# Side-chain changes in a minibinder against an SseB N-terminal domain protein

The starting design is an 88-residue minibinder that lays its first strand alongside a strand of the target, an SseB protein N-terminal domain-containing protein from Microbacteriaceae.

Target sequence: MRREVIVPPALYLPLVSDPEGRGQLAVVQKLVDGRRGLLAYTALDRLADACGREQPWMLLMTSELDRIRQMQPFDVVAFDLDIPPQSRRGGRLG

Starting design: SKLNEKWTFEYQIGKARVTITIEDGKISIKEEVKEKLPERVINRFANLAGFVFYLFFRAKGLSPEEARRKARAERDAFREYLRRKYGQ

Co-folded model of the target and the binder:
């Protein structure tokens, strides 16, 4: 008997500290073409490989995607983007 | 507040790029591929398309079970399309 799993698609968002000290922010990065890209990952091990194994993250439910866009404007959701090692410190982004 | 507004999802692996747009209750896929693709890359693009299709169907009111079923069907169709057109 197969167990039924009703789980909406999970997006893992890396988090960085707000420079103003007001908590954690999703990562919106300027892409090479000038667009603002929200970094999103389809699996946690993929986030760890791309951002570093000590990278803080959150799980985003589909119902929250619009809220993130309102709080941190972006033009595109960039899936599984690799981050160059020199852009990481201590196994994490910034 | 749902995915009724314009949303753009993009996945680039090497020189290949897939862009999926949801706008006005419609979903469209654009692929920019100049070379044959390894099976692994084709599967990655297909899986991500399925992910976006799931979001789309949920926004249109389908139950989680129906949305998952239809999204898998769209994923499988896109995978076969990519294999046929760009497979090695």
């Amino acid at each position: 008997m197969r167990r039924e799993v009703i789980v909406p698609p999970a997006l893992y968002l890396p988090l960085v500290s707000d420079p103003e000290g007001r908590g954690q922010l999703a990562v919106v990065q300027k892409l090479v073409d000038g667009r603002r890209g929200l970094l999103a990952y389809t699996a946690l091990d993929r986030l760890a490989d791309a951002c570093g194994r000590e990278q803080p993250w959150m799980l985003l439910m589909t119902s929250e995607l619009d809220r993130i866009r309102q709080m941190q404007p972006f033009d595109v959701v960039a899936f599984d983007l690799d981050i160059p090692p020199q852009s990481r410190r201590g196994g994490r982004l910034g | 507040s749902k995915l009724n507004e314009k949303w753009t999802f993009e996945y680039q692996i090497g020189k290949a790029r897939v862009t999926i747009t949801i706008e006005d209750g419609k979903i469209s896929i654009k692929e920019e591929v100049k070379e044959k693709l390894p099976e692994r890359v084709i599967n990655r693009f297909a899986n991500l398309a399925g992910f976006v299709f799931y979001l789309f169907f949920r926004a249109k009111g389908l139950s989680p079970e129906e949305a998952r079923r239809k999204a898998r069907a769209e994923r499988d169709a896109f995978r076969e399309y990519l294999r046929r057109k760009y497979g090695q």

Binder T8 and E10 form backbone hydrogen bonds with target V77, and E10 also with F79. Binder W7 and F9 reach the target helix around L65, while the binder's first helix covers target P9, L11, T62 and F79. Each mutant is compared with its parent, the best design so far. All structures and effects are predicted rather than measured, and real binding may differ.

## Y11I

Binder Y11 rests on target F79 and D80 and hydrogen-bonds to D80. With isoleucine, predicted binding is about the same, and the parent stays. I11 touches only F79, suggesting that the hydrogen bond contributes little.

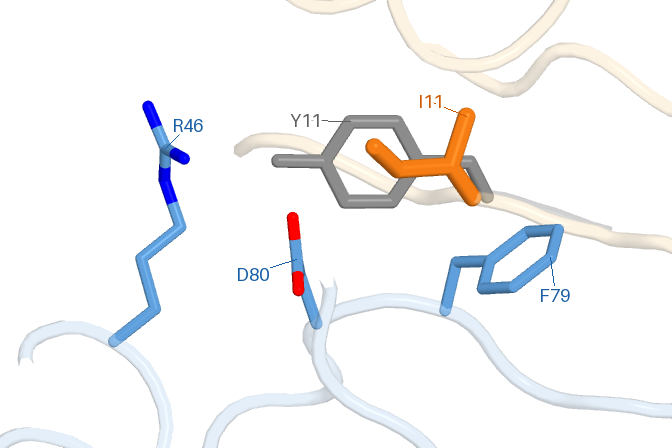
Y11I, with the old side chain gray, the new one orange and target R46, F79 and D80 blue. Here and below, any dashes link polar atoms that lie close in one sampled model; the text goes by what most predictions agree on, which may be fewer bonds.

## Y11M

Methionine replaces the same tyrosine beside target F79 and D80. The mutant far outperforms the parent in silico and takes its place. M11 contacts both residues without the hydrogen bond; a flexible, unbranched chain may fit here better than a ring or a branched one.

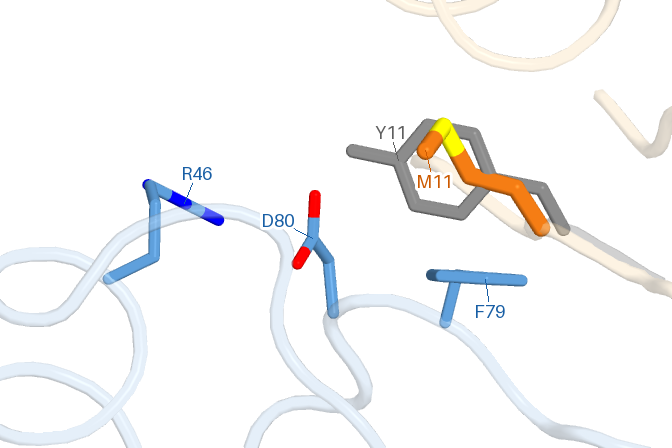
Y11M beside target R46, F79 and D80.

## T8N and M11T

Binder T8 lies against target V76, and M11 against F79 and D80. Changing both is expected to hurt severely. The mutant cannot be placed reliably on the target. Asparagine's low strand propensity and threonine's short reach are both possible causes.

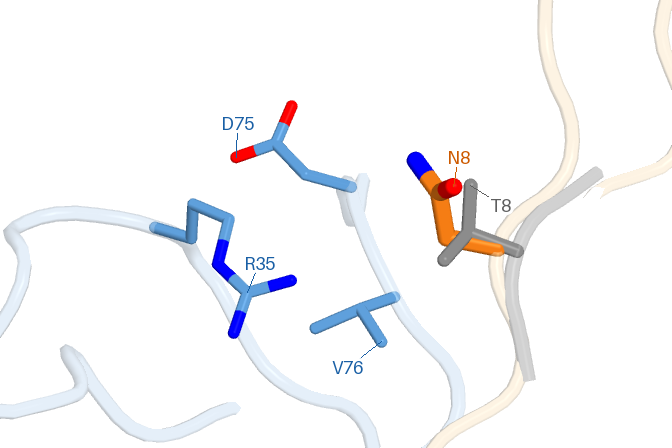
T8N near target R35, D75 and V76.

## E10F and F51W

Binder E10 forms a salt bridge with target R35, while F51 meets target L11, T62 and F79. The modelled interface deteriorates sharply. F10 keeps the strand pairing and touches target L31, V76 and A78; W51 exchanges T62 for P8 and P9. The R35 bridge is lost, as is one between binder E5 and target R69, and the added packing apparently cannot compensate.

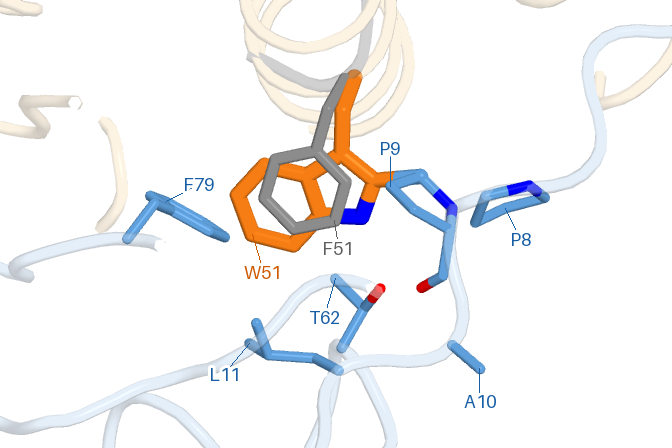
F51W among target P8, P9, A10, L11, T62 and F79.

## F9W and E10Q

This mutant enlarges binder F9, which sits on target V77 and F79, and neutralizes E10, the partner of target R35. Predicted binding is far weaker, with no dependable bound arrangement. Crowding, loss of the charge pair, or both could be responsible.

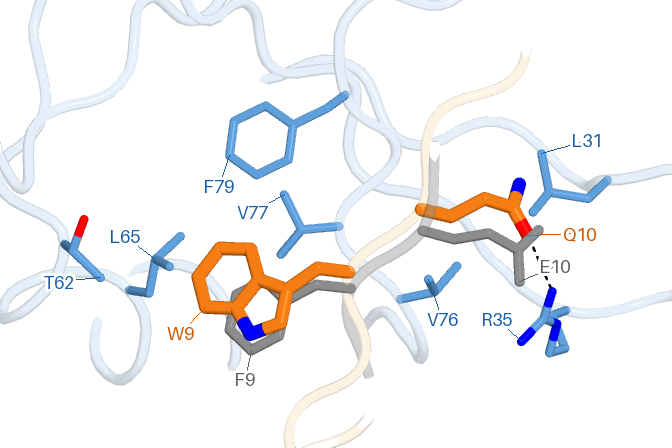
F9W and E10Q with target R35, L65, V77, F79 and their neighbours.

## K26R and L48F

Binder K26 has no lasting target contact, whereas L48 leans on target F79. The mutant ties with the parent in silico and is not kept. R26 stays unengaged and F48 still meets F79, suggesting room for either hydrophobic residue. Binder R75 loses a hydrogen bond to the target V5 backbone.

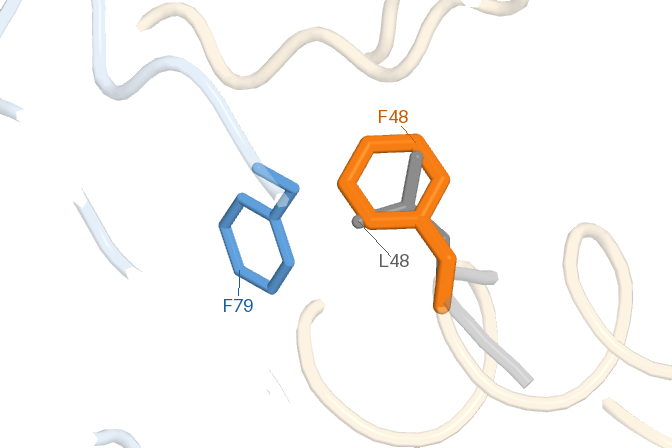
L48F against target F79.

## E5G and L55I

Binder E5, in a loop, pairs with target R69, and L55, in the first helix, touches target T62. The modelled interface improves, and both changes carry forward. G5 gives up the salt bridge and I55 retains T62, while binder N4 gains a backbone hydrogen bond to R69 and F9 reaches target L65. Glycine may let the loop settle, although neither change is tested alone.

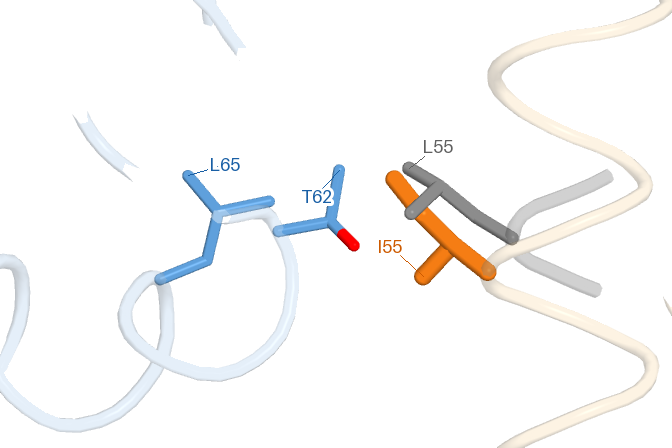
L55I beside target T62 and L65.

## E10K and R75P

Two salt-bridging binder residues change: E10, paired with target R35, and R75, paired with target E4. The mutant underperforms badly in silico, and its position on the target is unresolved. Lysine may repel R35, and proline may distort the binder's second helix.

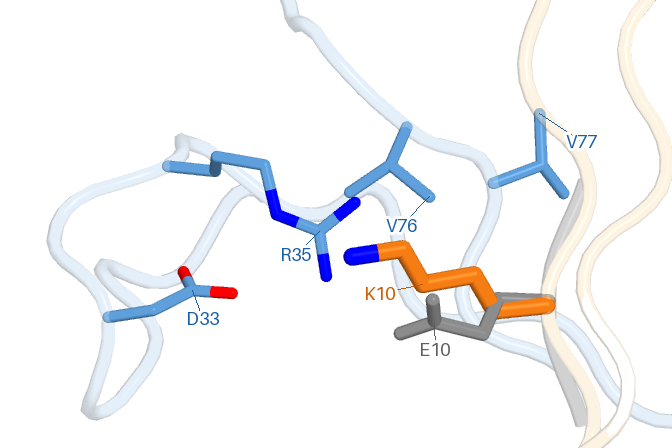
E10K laid onto the earlier design's pose, with target D33, R35, V76 and V77.

## W7M and A59L

Binder W7 spans target L65, D66, R69 and F74, while A59 makes no consistent contact. Predicted binding becomes much weaker. M7 retains only L65, L59 adds no contact, and binder N4 loses its bond to R69. Removal of the broad ring is the likelier cause.

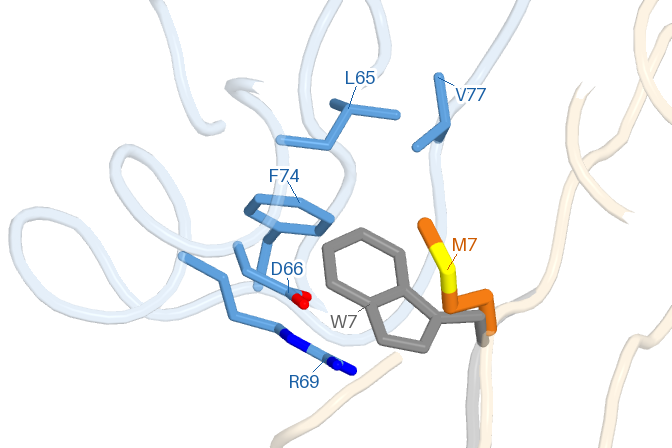
W7M among target L65, D66, R69, F74 and V77.

## R72I and R79E

In the binder's second helix, R72 grazes target I6 and R79 has no stable partner. The changes are expected to make little difference and are not retained. I72 brushes target E4, so both positions seem peripheral. Contacts gained elsewhere, including binder W7 with target V77, bring no evident benefit.

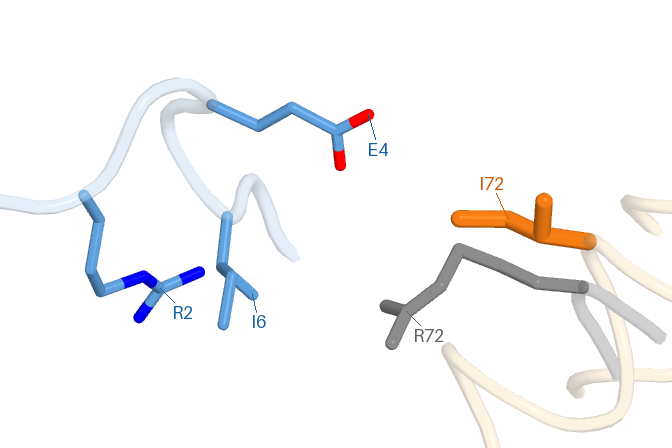
R72I near target R2, E4 and I6.

## W7M

Here methionine is the only change, replacing the tryptophan that covers target L65, D66, R69 and F74. The modelled interface deteriorates greatly. M7 touches only R69, and binder N4 again loses its backbone bond. This change therefore suffices for the loss, probably because a slender chain cannot span the patch as an indole ring does.

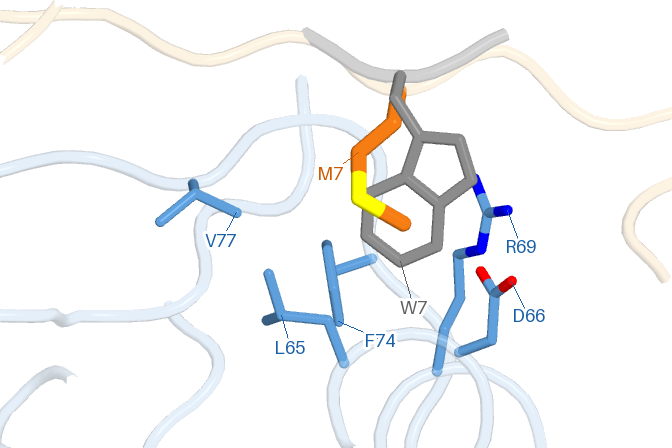
W7M alone, with target L65, D66, R69, F74 and V77.

## F51I and R68Q

Binder F51 contacts target P9, A10, L11, T62 and F79, and R68 lies on target I6. Predicted binding is stronger, making this mutant the parent. I51 keeps L11 and F79 and reaches target V7 and P8. Q68 contacts I6 and V7 and hydrogen-bonds to the V7 backbone, while binder A71 also meets V7. Together, the smaller residues may accommodate the target's N-terminal loop more closely.

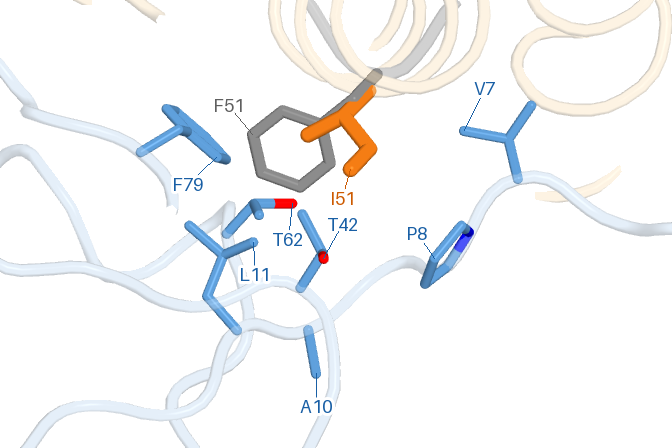
F51I among target V7, P8, A10, L11, T42, T62 and F79.

## W7K and E10K

Lysines replace binder W7, on the target patch around L65 and R69, and E10, opposite target R35. In silico, the mutant falls far below the parent, and no credible complex emerges. Likely reasons are the missing ring and positive charges introduced beside target arginines.

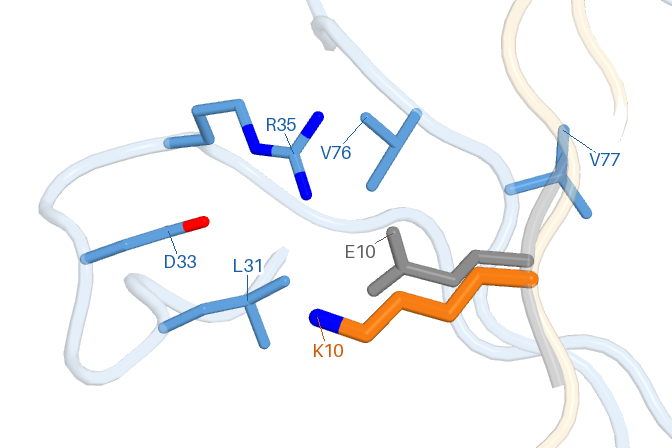
E10K near target L31, D33, R35, V76 and V77.

## K2L and N43D

Binder K2 only skims target D66, and N43 has no persistent contact. Predicted binding is essentially unchanged, so the parent remains. L2 and D43 are similarly marginal. A new backbone hydrogen bond from binder S1 to D66 may offset the loss of N4's bonds to target D66 and R69.

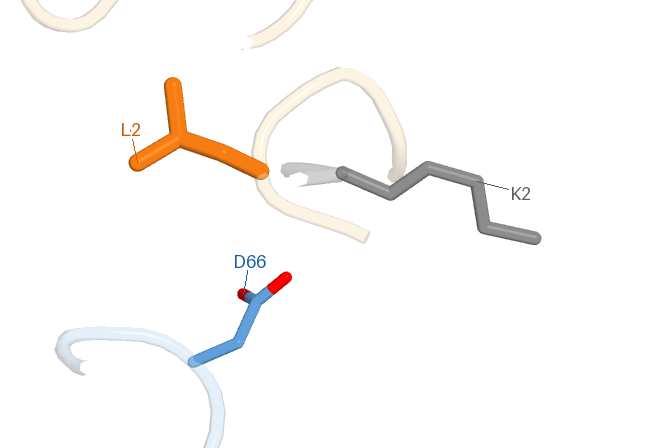
K2L beside target D66, with the old binder laid onto the new pose.

## N4K and I51W

Binder N4 hydrogen-bonds to target D66 and R69, and I51 nestles among target V7, P8, L11 and F79. This pair of changes is expected to hurt. K4 keeps only the backbone bond to R69. W51 gains target P9 and T62, but both it and binder Q68 lose V7, and binder Y54 leaves P9. The large ring may displace the target loop, though N4K could contribute.

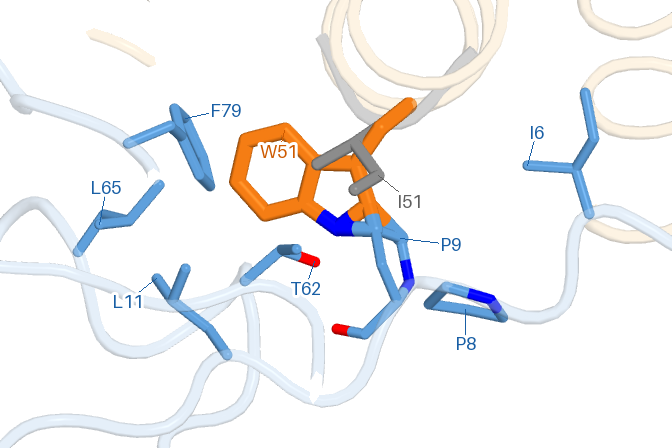
I51W among target I6, P8, P9, L11, T62, L65 and F79.

## N4D and F9N

Aspartate replaces binder N4, a partner of target D66, and asparagine replaces F9, over target V77 and F79. The mutant underperforms by a wide margin in silico. D4 loses the D66 bond, N9 touches only F79, and binder W7 loses D66. Charge repulsion and reduced hydrophobic cover are both plausible explanations.

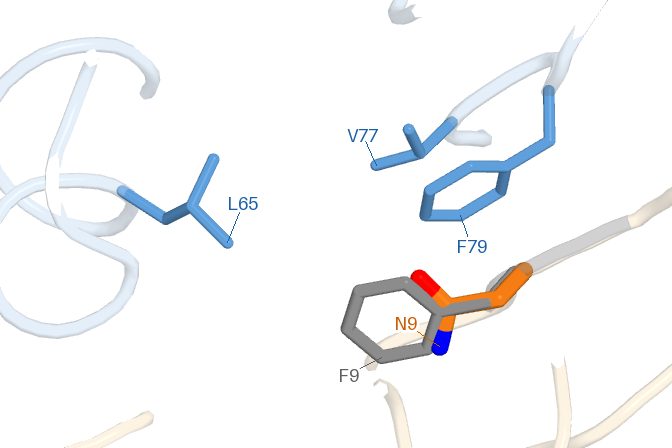
F9N beside target L65, V77 and F79.

## R44D and G50S

Binder R44 bridges to target D80 while lying against the like-charged target R46; G50 lightly contacts target V7. The modelled interface deteriorates. D44 now pairs with R46, S50 has no steady contact, binder M11 loses D80, and I51 loses target V7 and P8. Despite some new contacts elsewhere, the rearrangement may cost more than relieving the repulsion gains.

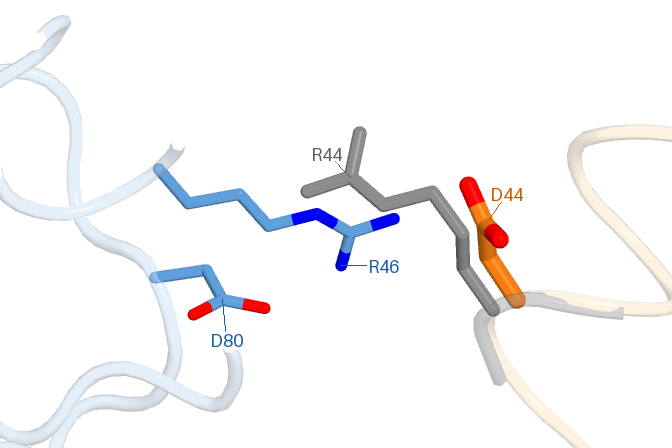
R44D with target R46 and D80.

## The final design and what the target favors

The best design is the F51I and R68Q mutant, which also carries Y11M, E5G and L55I. It far outperforms the start in silico, and its interface is predicted with confidence.

Final design: SKLNGKWTFEMQIGKARVTITIEDGKISIKEEVKEKLPERVINRFANLAGIVFYIFFRAKGLSPEEAQRKARAERDAFREYLRRKYGQ

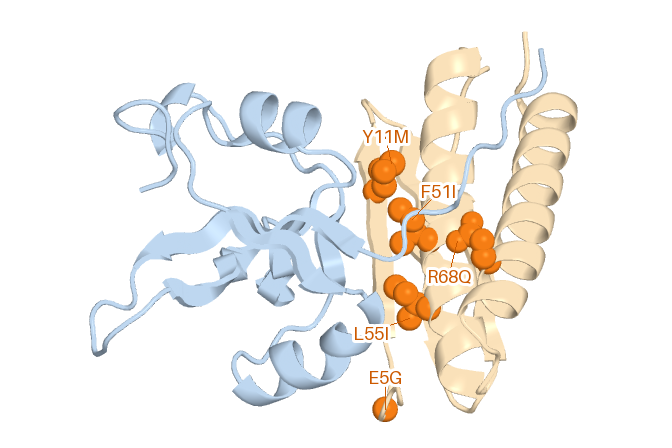
The final complex, with the target pale blue, the binder pale orange and side chains differing from the start as orange spheres.

The predictions favor a binder strand paired with target V77 and F79. The clearest preferences, supported by single changes, are tryptophan at binder position 7 for the patch around target L65 and F74, and methionine at 11 over target F79 and D80. Combined changes suggest keeping threonine at 8, phenylalanine at 9 and glutamate at 10, facing target R35.

In the binder's helices, the predictions more tentatively favor isoleucine at 51 together with glutamine at 68 against the target's N-terminal loop, hydrophobic residues at 48 and 55, and arginine at 44 near target D80. They argue against removing the ring at 7 and, on evidence from paired changes only, against losing the negative charge at 10, asparagine or tryptophan at 9, tryptophan at 51 and proline at 75.